# Fitting a helical minibinder to a fish cystatin

The target, a cystatin domain-containing protein from Clupeoidei, poses a problem of mixed chemistry. Its binding site scatters oily side chains among charges and polar loops, so a binder has to cover the greasy parts while leaving the polar groups with partners or water.

Target sequence: MALWVTMLLTLLSVCQIAPGEGAVEEKKMGGWNPLDPESQQVQEVAKEAVDRFSMKANSPNYFRLVHVTSASAQVTNAIHYKIIATIGETKCSKSEHVDLKKCEMGKERKQCDFEVTYSLNSVKPQVKSRCR

Starting binder, a two-helix design: DKFLKRILETFIINFLENLIFFIELIEKKEEEGEEDEEEEEMIRALIKQIRLDLENIFKVIEAIEKEQ

Every structure here, and every gain, loss or tie, is computed rather than measured. Each variant is compared with the working design, the best one up to that point.

## Contacts along both helices

Q: If we swap in I7M and E24K, does the binder hold the target any differently?

A: Yes, it is predicted to hold on better. On the first helix, Met7 keeps isoleucine's contacts with target Ile79 and Tyr118 and also reaches Ser119 and Leu120. Binder Glu24 sits near the like charge of target Glu21, whereas Lys24 merely brushes target Pro19. Added packing or relieved repulsion could be responsible, and both changes stay.

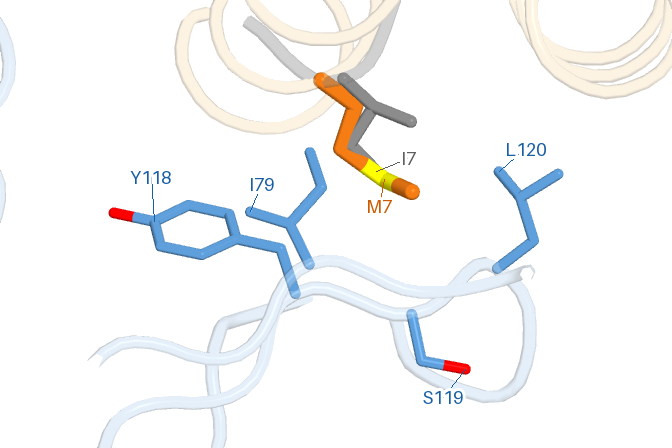
I7M beside target Ile79, Tyr118, Ser119 and Leu120, with the old side chain gray, the new one orange and the target blue. In every panel, a dashed line is a polar contact in that particular model; the description keeps to bonds found in a majority of the models.

Q: If A45K and N56D were the only differences, would binding remain the same?

A: No, predicted binding falls sharply, with no reliable placement on the target. On the second helix, Ala45 grazes target Met29 and Asn56 hydrogen-bonds to the backbone of target Thr76. Aspartate cannot donate a hydrogen bond as asparagine can, but the new lysine could also be at fault. We keep neither.

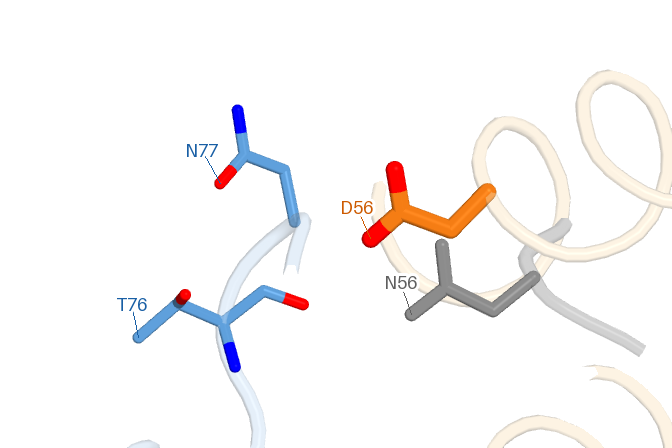
N56D beside target Thr76 and Asn77.

Q: What does T10V do to binding strength?

A: Predicted strength increases, and the change is kept. Binder Thr10 packs against target Ile79 and hydrogen-bonds to Tyr81. Valine, similar in shape but without the hydroxyl, retains only the packing. This spot apparently values an oily surface above that bond.

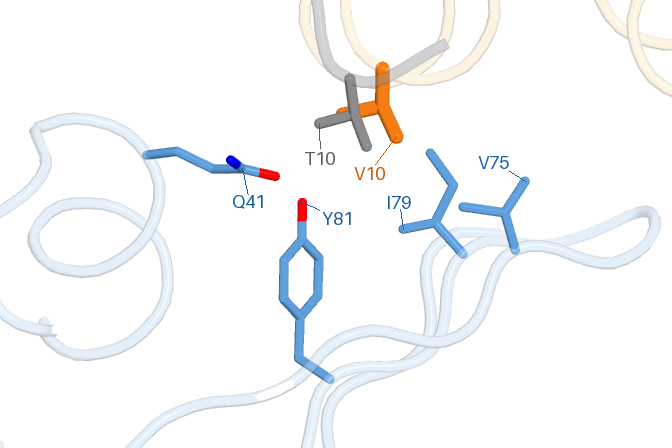
T10V among target Gln41, Val75, Ile79 and Tyr81.

## Around the target's Lys27 and Met29

Q: Does swapping in F21Y alter the binder's hold?

A: Not really; the predicted hold is about the same. Binder Phe21 rests on target Val24, while tyrosine rests on Met29 instead. One oily contact seems to replace another, and Phe21 stays.

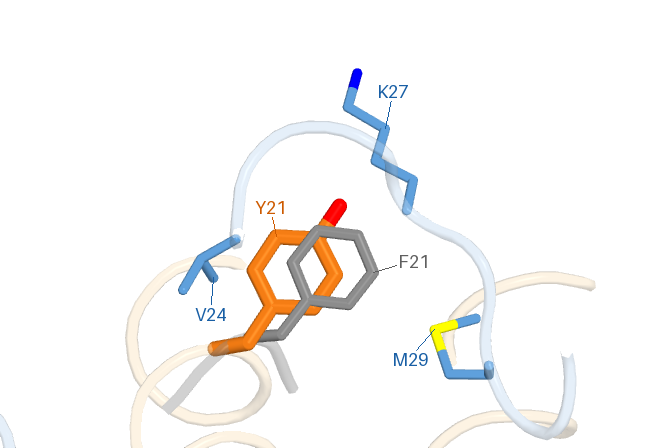
F21Y near target Val24, Lys27 and Met29.

Q: With N18D as the only difference, would binding remain the same?

A: Yes, roughly, in the prediction. Binder Asn18 hardly reaches target Lys27, while aspartate forms a salt bridge with it, and some packing shifts elsewhere. An exposed charge pair may barely repay the water it displaces. We keep Asn18.

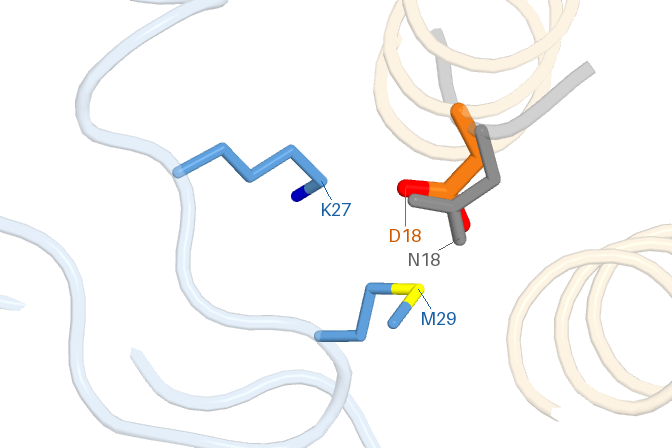
N18D near target Lys27 and Met29.

Q: What is the impact of N14V together with E17G?

A: Predicted binding drops steeply, and the binder's position becomes uncertain. Binder Asn14 hydrogen-bonds to target Lys27 and packs against Val75, while binder Glu17 makes a salt bridge to the same lysine. The changes remove both polar partners, and glycine may also loosen the helix. Their effects cannot be separated, and both are dropped.

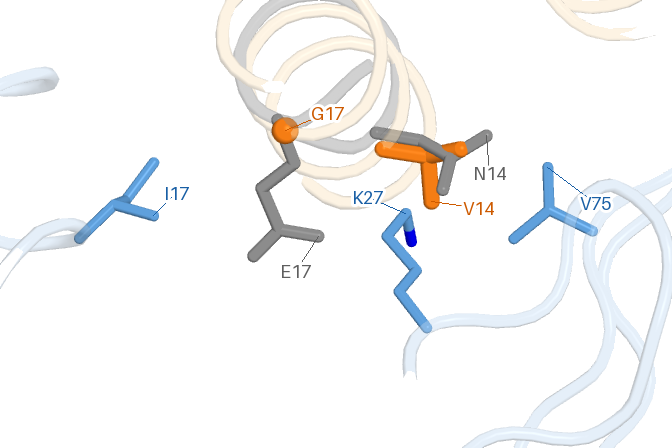
N14V and E17G laid onto the earlier design's pose, with target Ile17, Lys27 and Val75.

Q: If we swap in Q49N, does the hold change?

A: Yes, the binder is predicted to lose some hold. On the second helix, Gln49 lightly touches target Met29, Gly30 and Val75. The shorter asparagine no longer reaches Val75, and the binder shifts. Reach may matter here, so we discard the change.

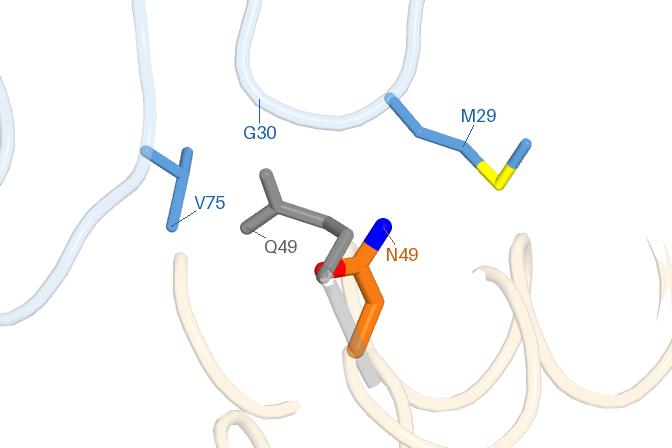
Q49N near target Met29, Gly30 and Val75.

Q: Would binding remain the same with F21M and Q49Y?

A: No, it is predicted to increase. Binder Met21 keeps phenylalanine's contact with target Val24 and adds Lys27. Binder Tyr49 lies against target Met29 and Gly30, which glutamine only skims. A flexible chain and a broad ring plausibly cover this stretch better, though neither earns separate credit. Both join the working design.

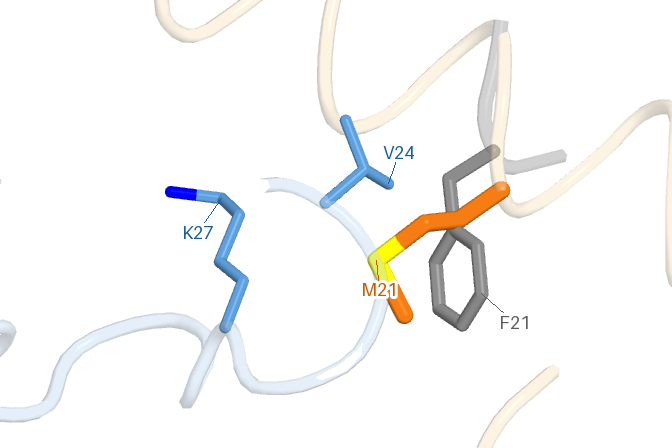
F21M beside target Val24 and Lys27.

## The target's Val75–Ile79 and Tyr118–Leu120 stretches

Q: How does L52W affect binding strength?

A: Predicted strength decreases greatly, and no dependable complex emerges. Binder Leu52 sits against target Thr76, where tryptophan's double ring is probably too bulky. Leucine stays.

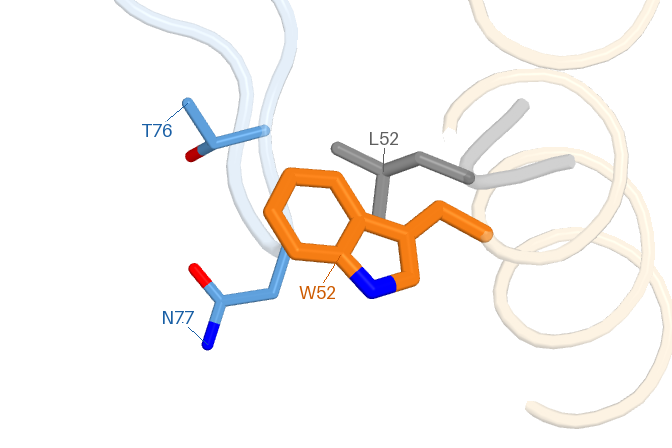
L52W beside target Thr76 and Asn77.

Q: If we swap in M7A and N56T, does the binder hold on differently?

A: Yes, its predicted hold is far weaker, with no trustworthy fit. Alanine lacks the reach of binder Met7 across target Ile79, Tyr118, Ser119 and Leu120. Threonine may be too short to repeat binder Asn56's bond to the target Thr76 backbone. Either loss could matter, and we keep neither change.

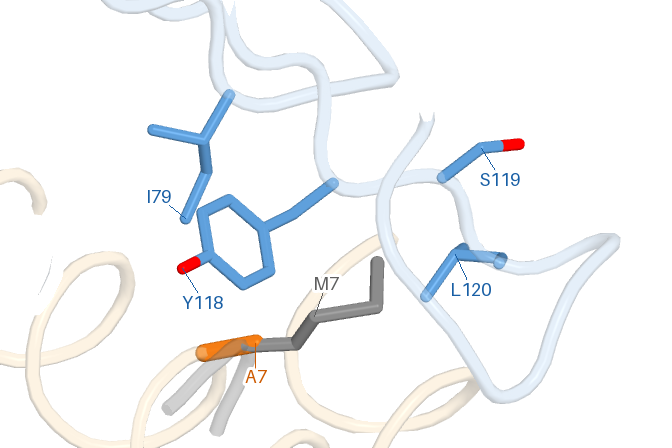
M7A near target Ile79, Tyr118, Ser119 and Leu120.

Q: If M7W were the only difference, would binding remain the same?

A: No, predicted binding falls a long way, leaving the placement unresolved. Binder Met7 fits among target Ile79, Tyr118, Ser119 and Leu120, and isoleucine also docks here. The space seems suited to a medium oily chain and too tight for a large, rigid ring. Met7 stays.

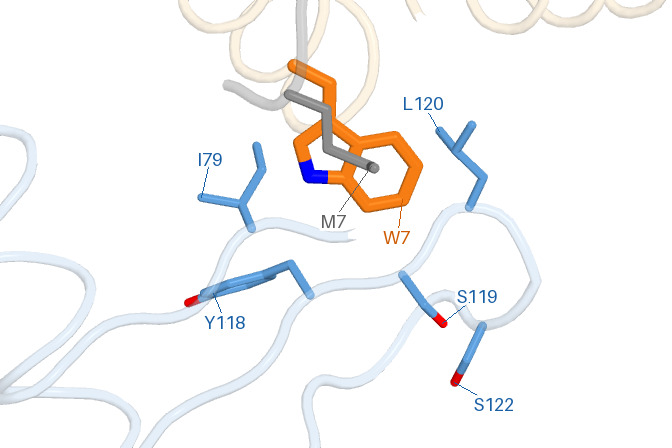
M7W among target Ile79, Tyr118, Ser119, Leu120 and Ser122.

Q: What do V10A and E17A do to binding strength?

A: Predicted strength drops heavily, with no convincing docking. Binder Val10 packs against target Ile79, while binder Glu17 lies along target Val24 and Lys27 and pairs with the lysine's charge. Alanines would shrink the first contact and erase the salt bridge. The blame cannot be divided, and both are rejected.

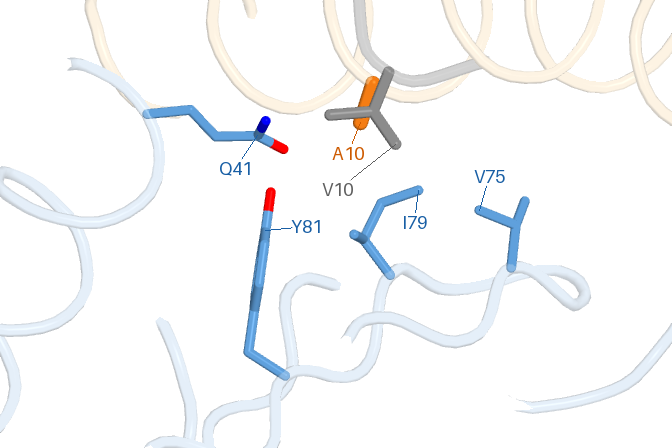
V10A among target Gln41, Val75, Ile79 and Tyr81.

Q: Does swapping in N56Y change the hold?

A: Yes, the modelled binder holds far less well and finds no clear position. This time the change at binder Asn56 stands alone. Along with the aspartate and threonine variants, it suggests that the target Thr76 backbone needs a small amide at the right distance. Asn56 stays.

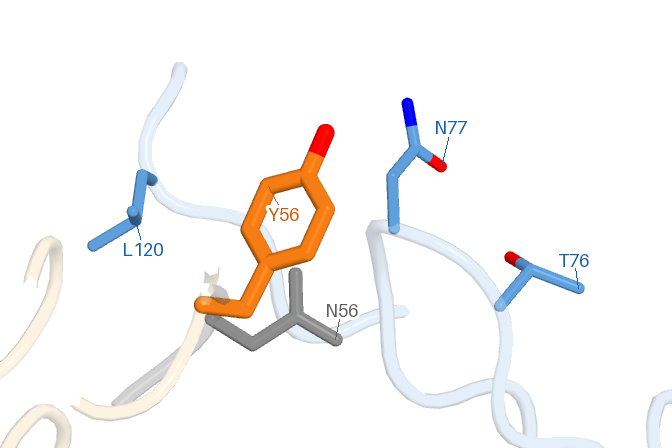
N56Y near target Thr76, Asn77 and Leu120.

Q: Would binding remain the same with only F11L?

A: No, it is predicted to decrease sharply, and the arrangement becomes doubtful. Binder Phe11 spans target Val75, Ala78 and Ile79. Leucine is oily too, but probably lacks the flat breadth to cover them. We keep the ring.

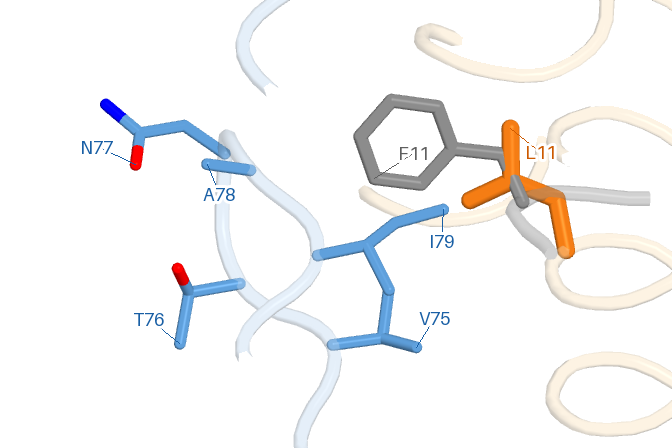
F11L beside target Val75, Thr76, Asn77, Ala78 and Ile79.

## The second helix's margins

Q: What is the impact of K59M?

A: Predicted binding weakens greatly, with no credible placement. Binder Lys59 only grazes target Leu120, and methionine would seem a reasonable neighbor for a leucine. The contacts do not explain this result. Lys59 stays.

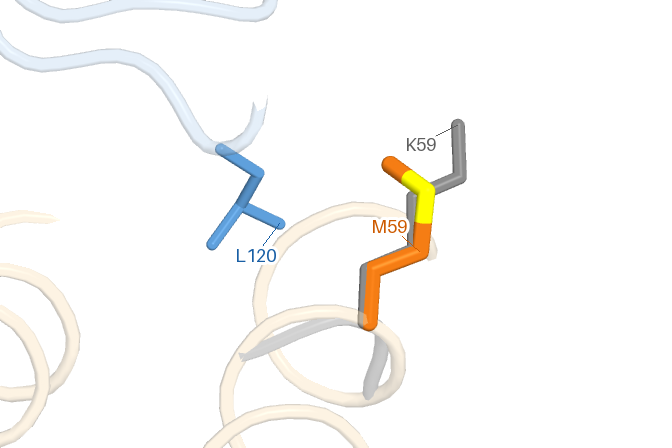
K59M laid onto the earlier design's pose, near target Leu120.

Q: If we swap in L46A, does the binder hold on differently?

A: Yes, it is predicted to hold on better. Like leucine, binder Ala46 packs against target Met29. Binder Asn18 and Met21 now meet that methionine too, while Ala45 loses it, and binder Ile23 gains target Val5. The smaller side chain may let Met29 settle between the helices. The change is kept.

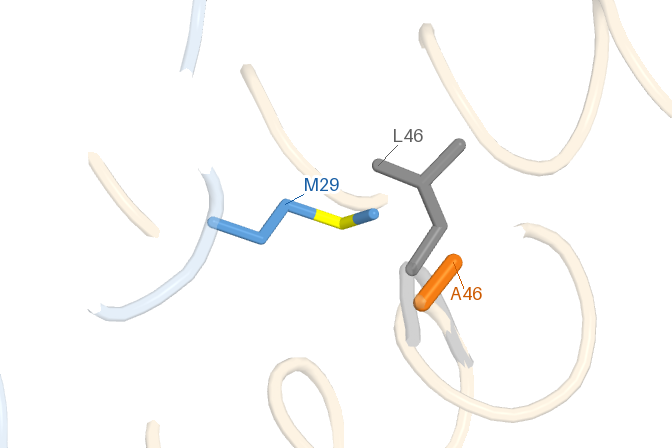
L46A beside target Met29.

Q: If M42R were the only difference, would binding remain the same?

A: Yes, predicted binding is about the same. Methionine and arginine at binder position 42 both just skim target Met29. Elsewhere, binder Met21 gains packing with target Glu25 and binder Glu27 loses it with target Met1. The position seems peripheral, and Met42 stays.

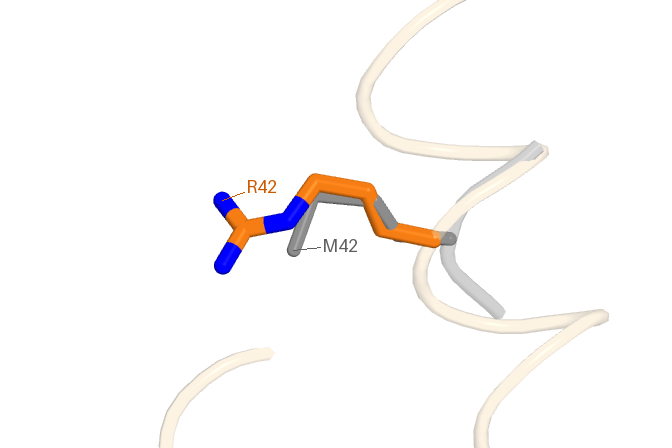
M42R, with no target residue close enough to be drawn.

## What this target wants

The best design carries I7M, T10V, F21M, E24K, L46A and Q49Y. Its predicted binding is far better than the starting binder's, and its interface is modelled with confidence.

Final binder: DKFLKRMLEVFIINFLENLIMFIKLIEKKEEEGEEDEEEEEMIRAAIKYIRLDLENIFKVIEAIEKEQ

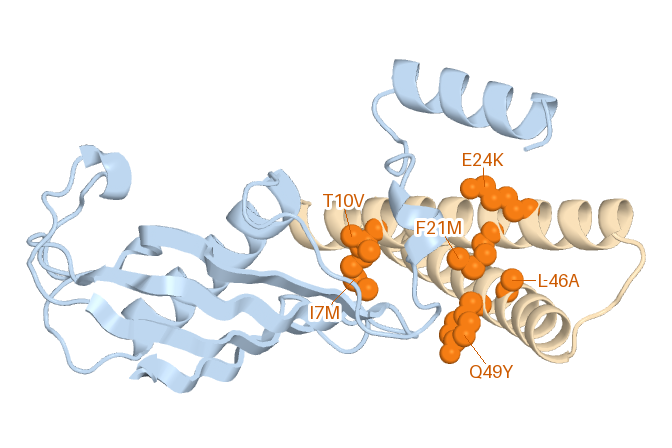
The final complex, with the target pale blue, the binder pale orange and side chains that differ from the start as orange spheres.

The predictions favor closely sized oily side chains on the binder's first helix: Met7, Val10 and aromatic Phe11 around target Ile79. Binder Phe3 and Arg6, never varied, flank target Tyr118, and Arg6 also pairs with target Glu44. Around target Met29, the preferred combination is flexible Met21, small Ala46 and broad Tyr49.

Among polar contacts, the models favor keeping binder Asn56 at the target Thr76 backbone, and binder Asn14 and Glu17 at target Lys27, though those two are only changed alongside other residues. Binder Lys24 ends up paired with target Glu25. Binder Leu52 and, for unclear reasons, Lys59 are also best retained.

The predictions argue against large rings at binder positions 7, 52 and 56, against leucine at 11, and against shortening glutamine to asparagine at 49. Extra polar bonds bring no automatic reward: a salt bridge from position 18 adds no clear predicted benefit, and position 10 does better without its hydrogen bond.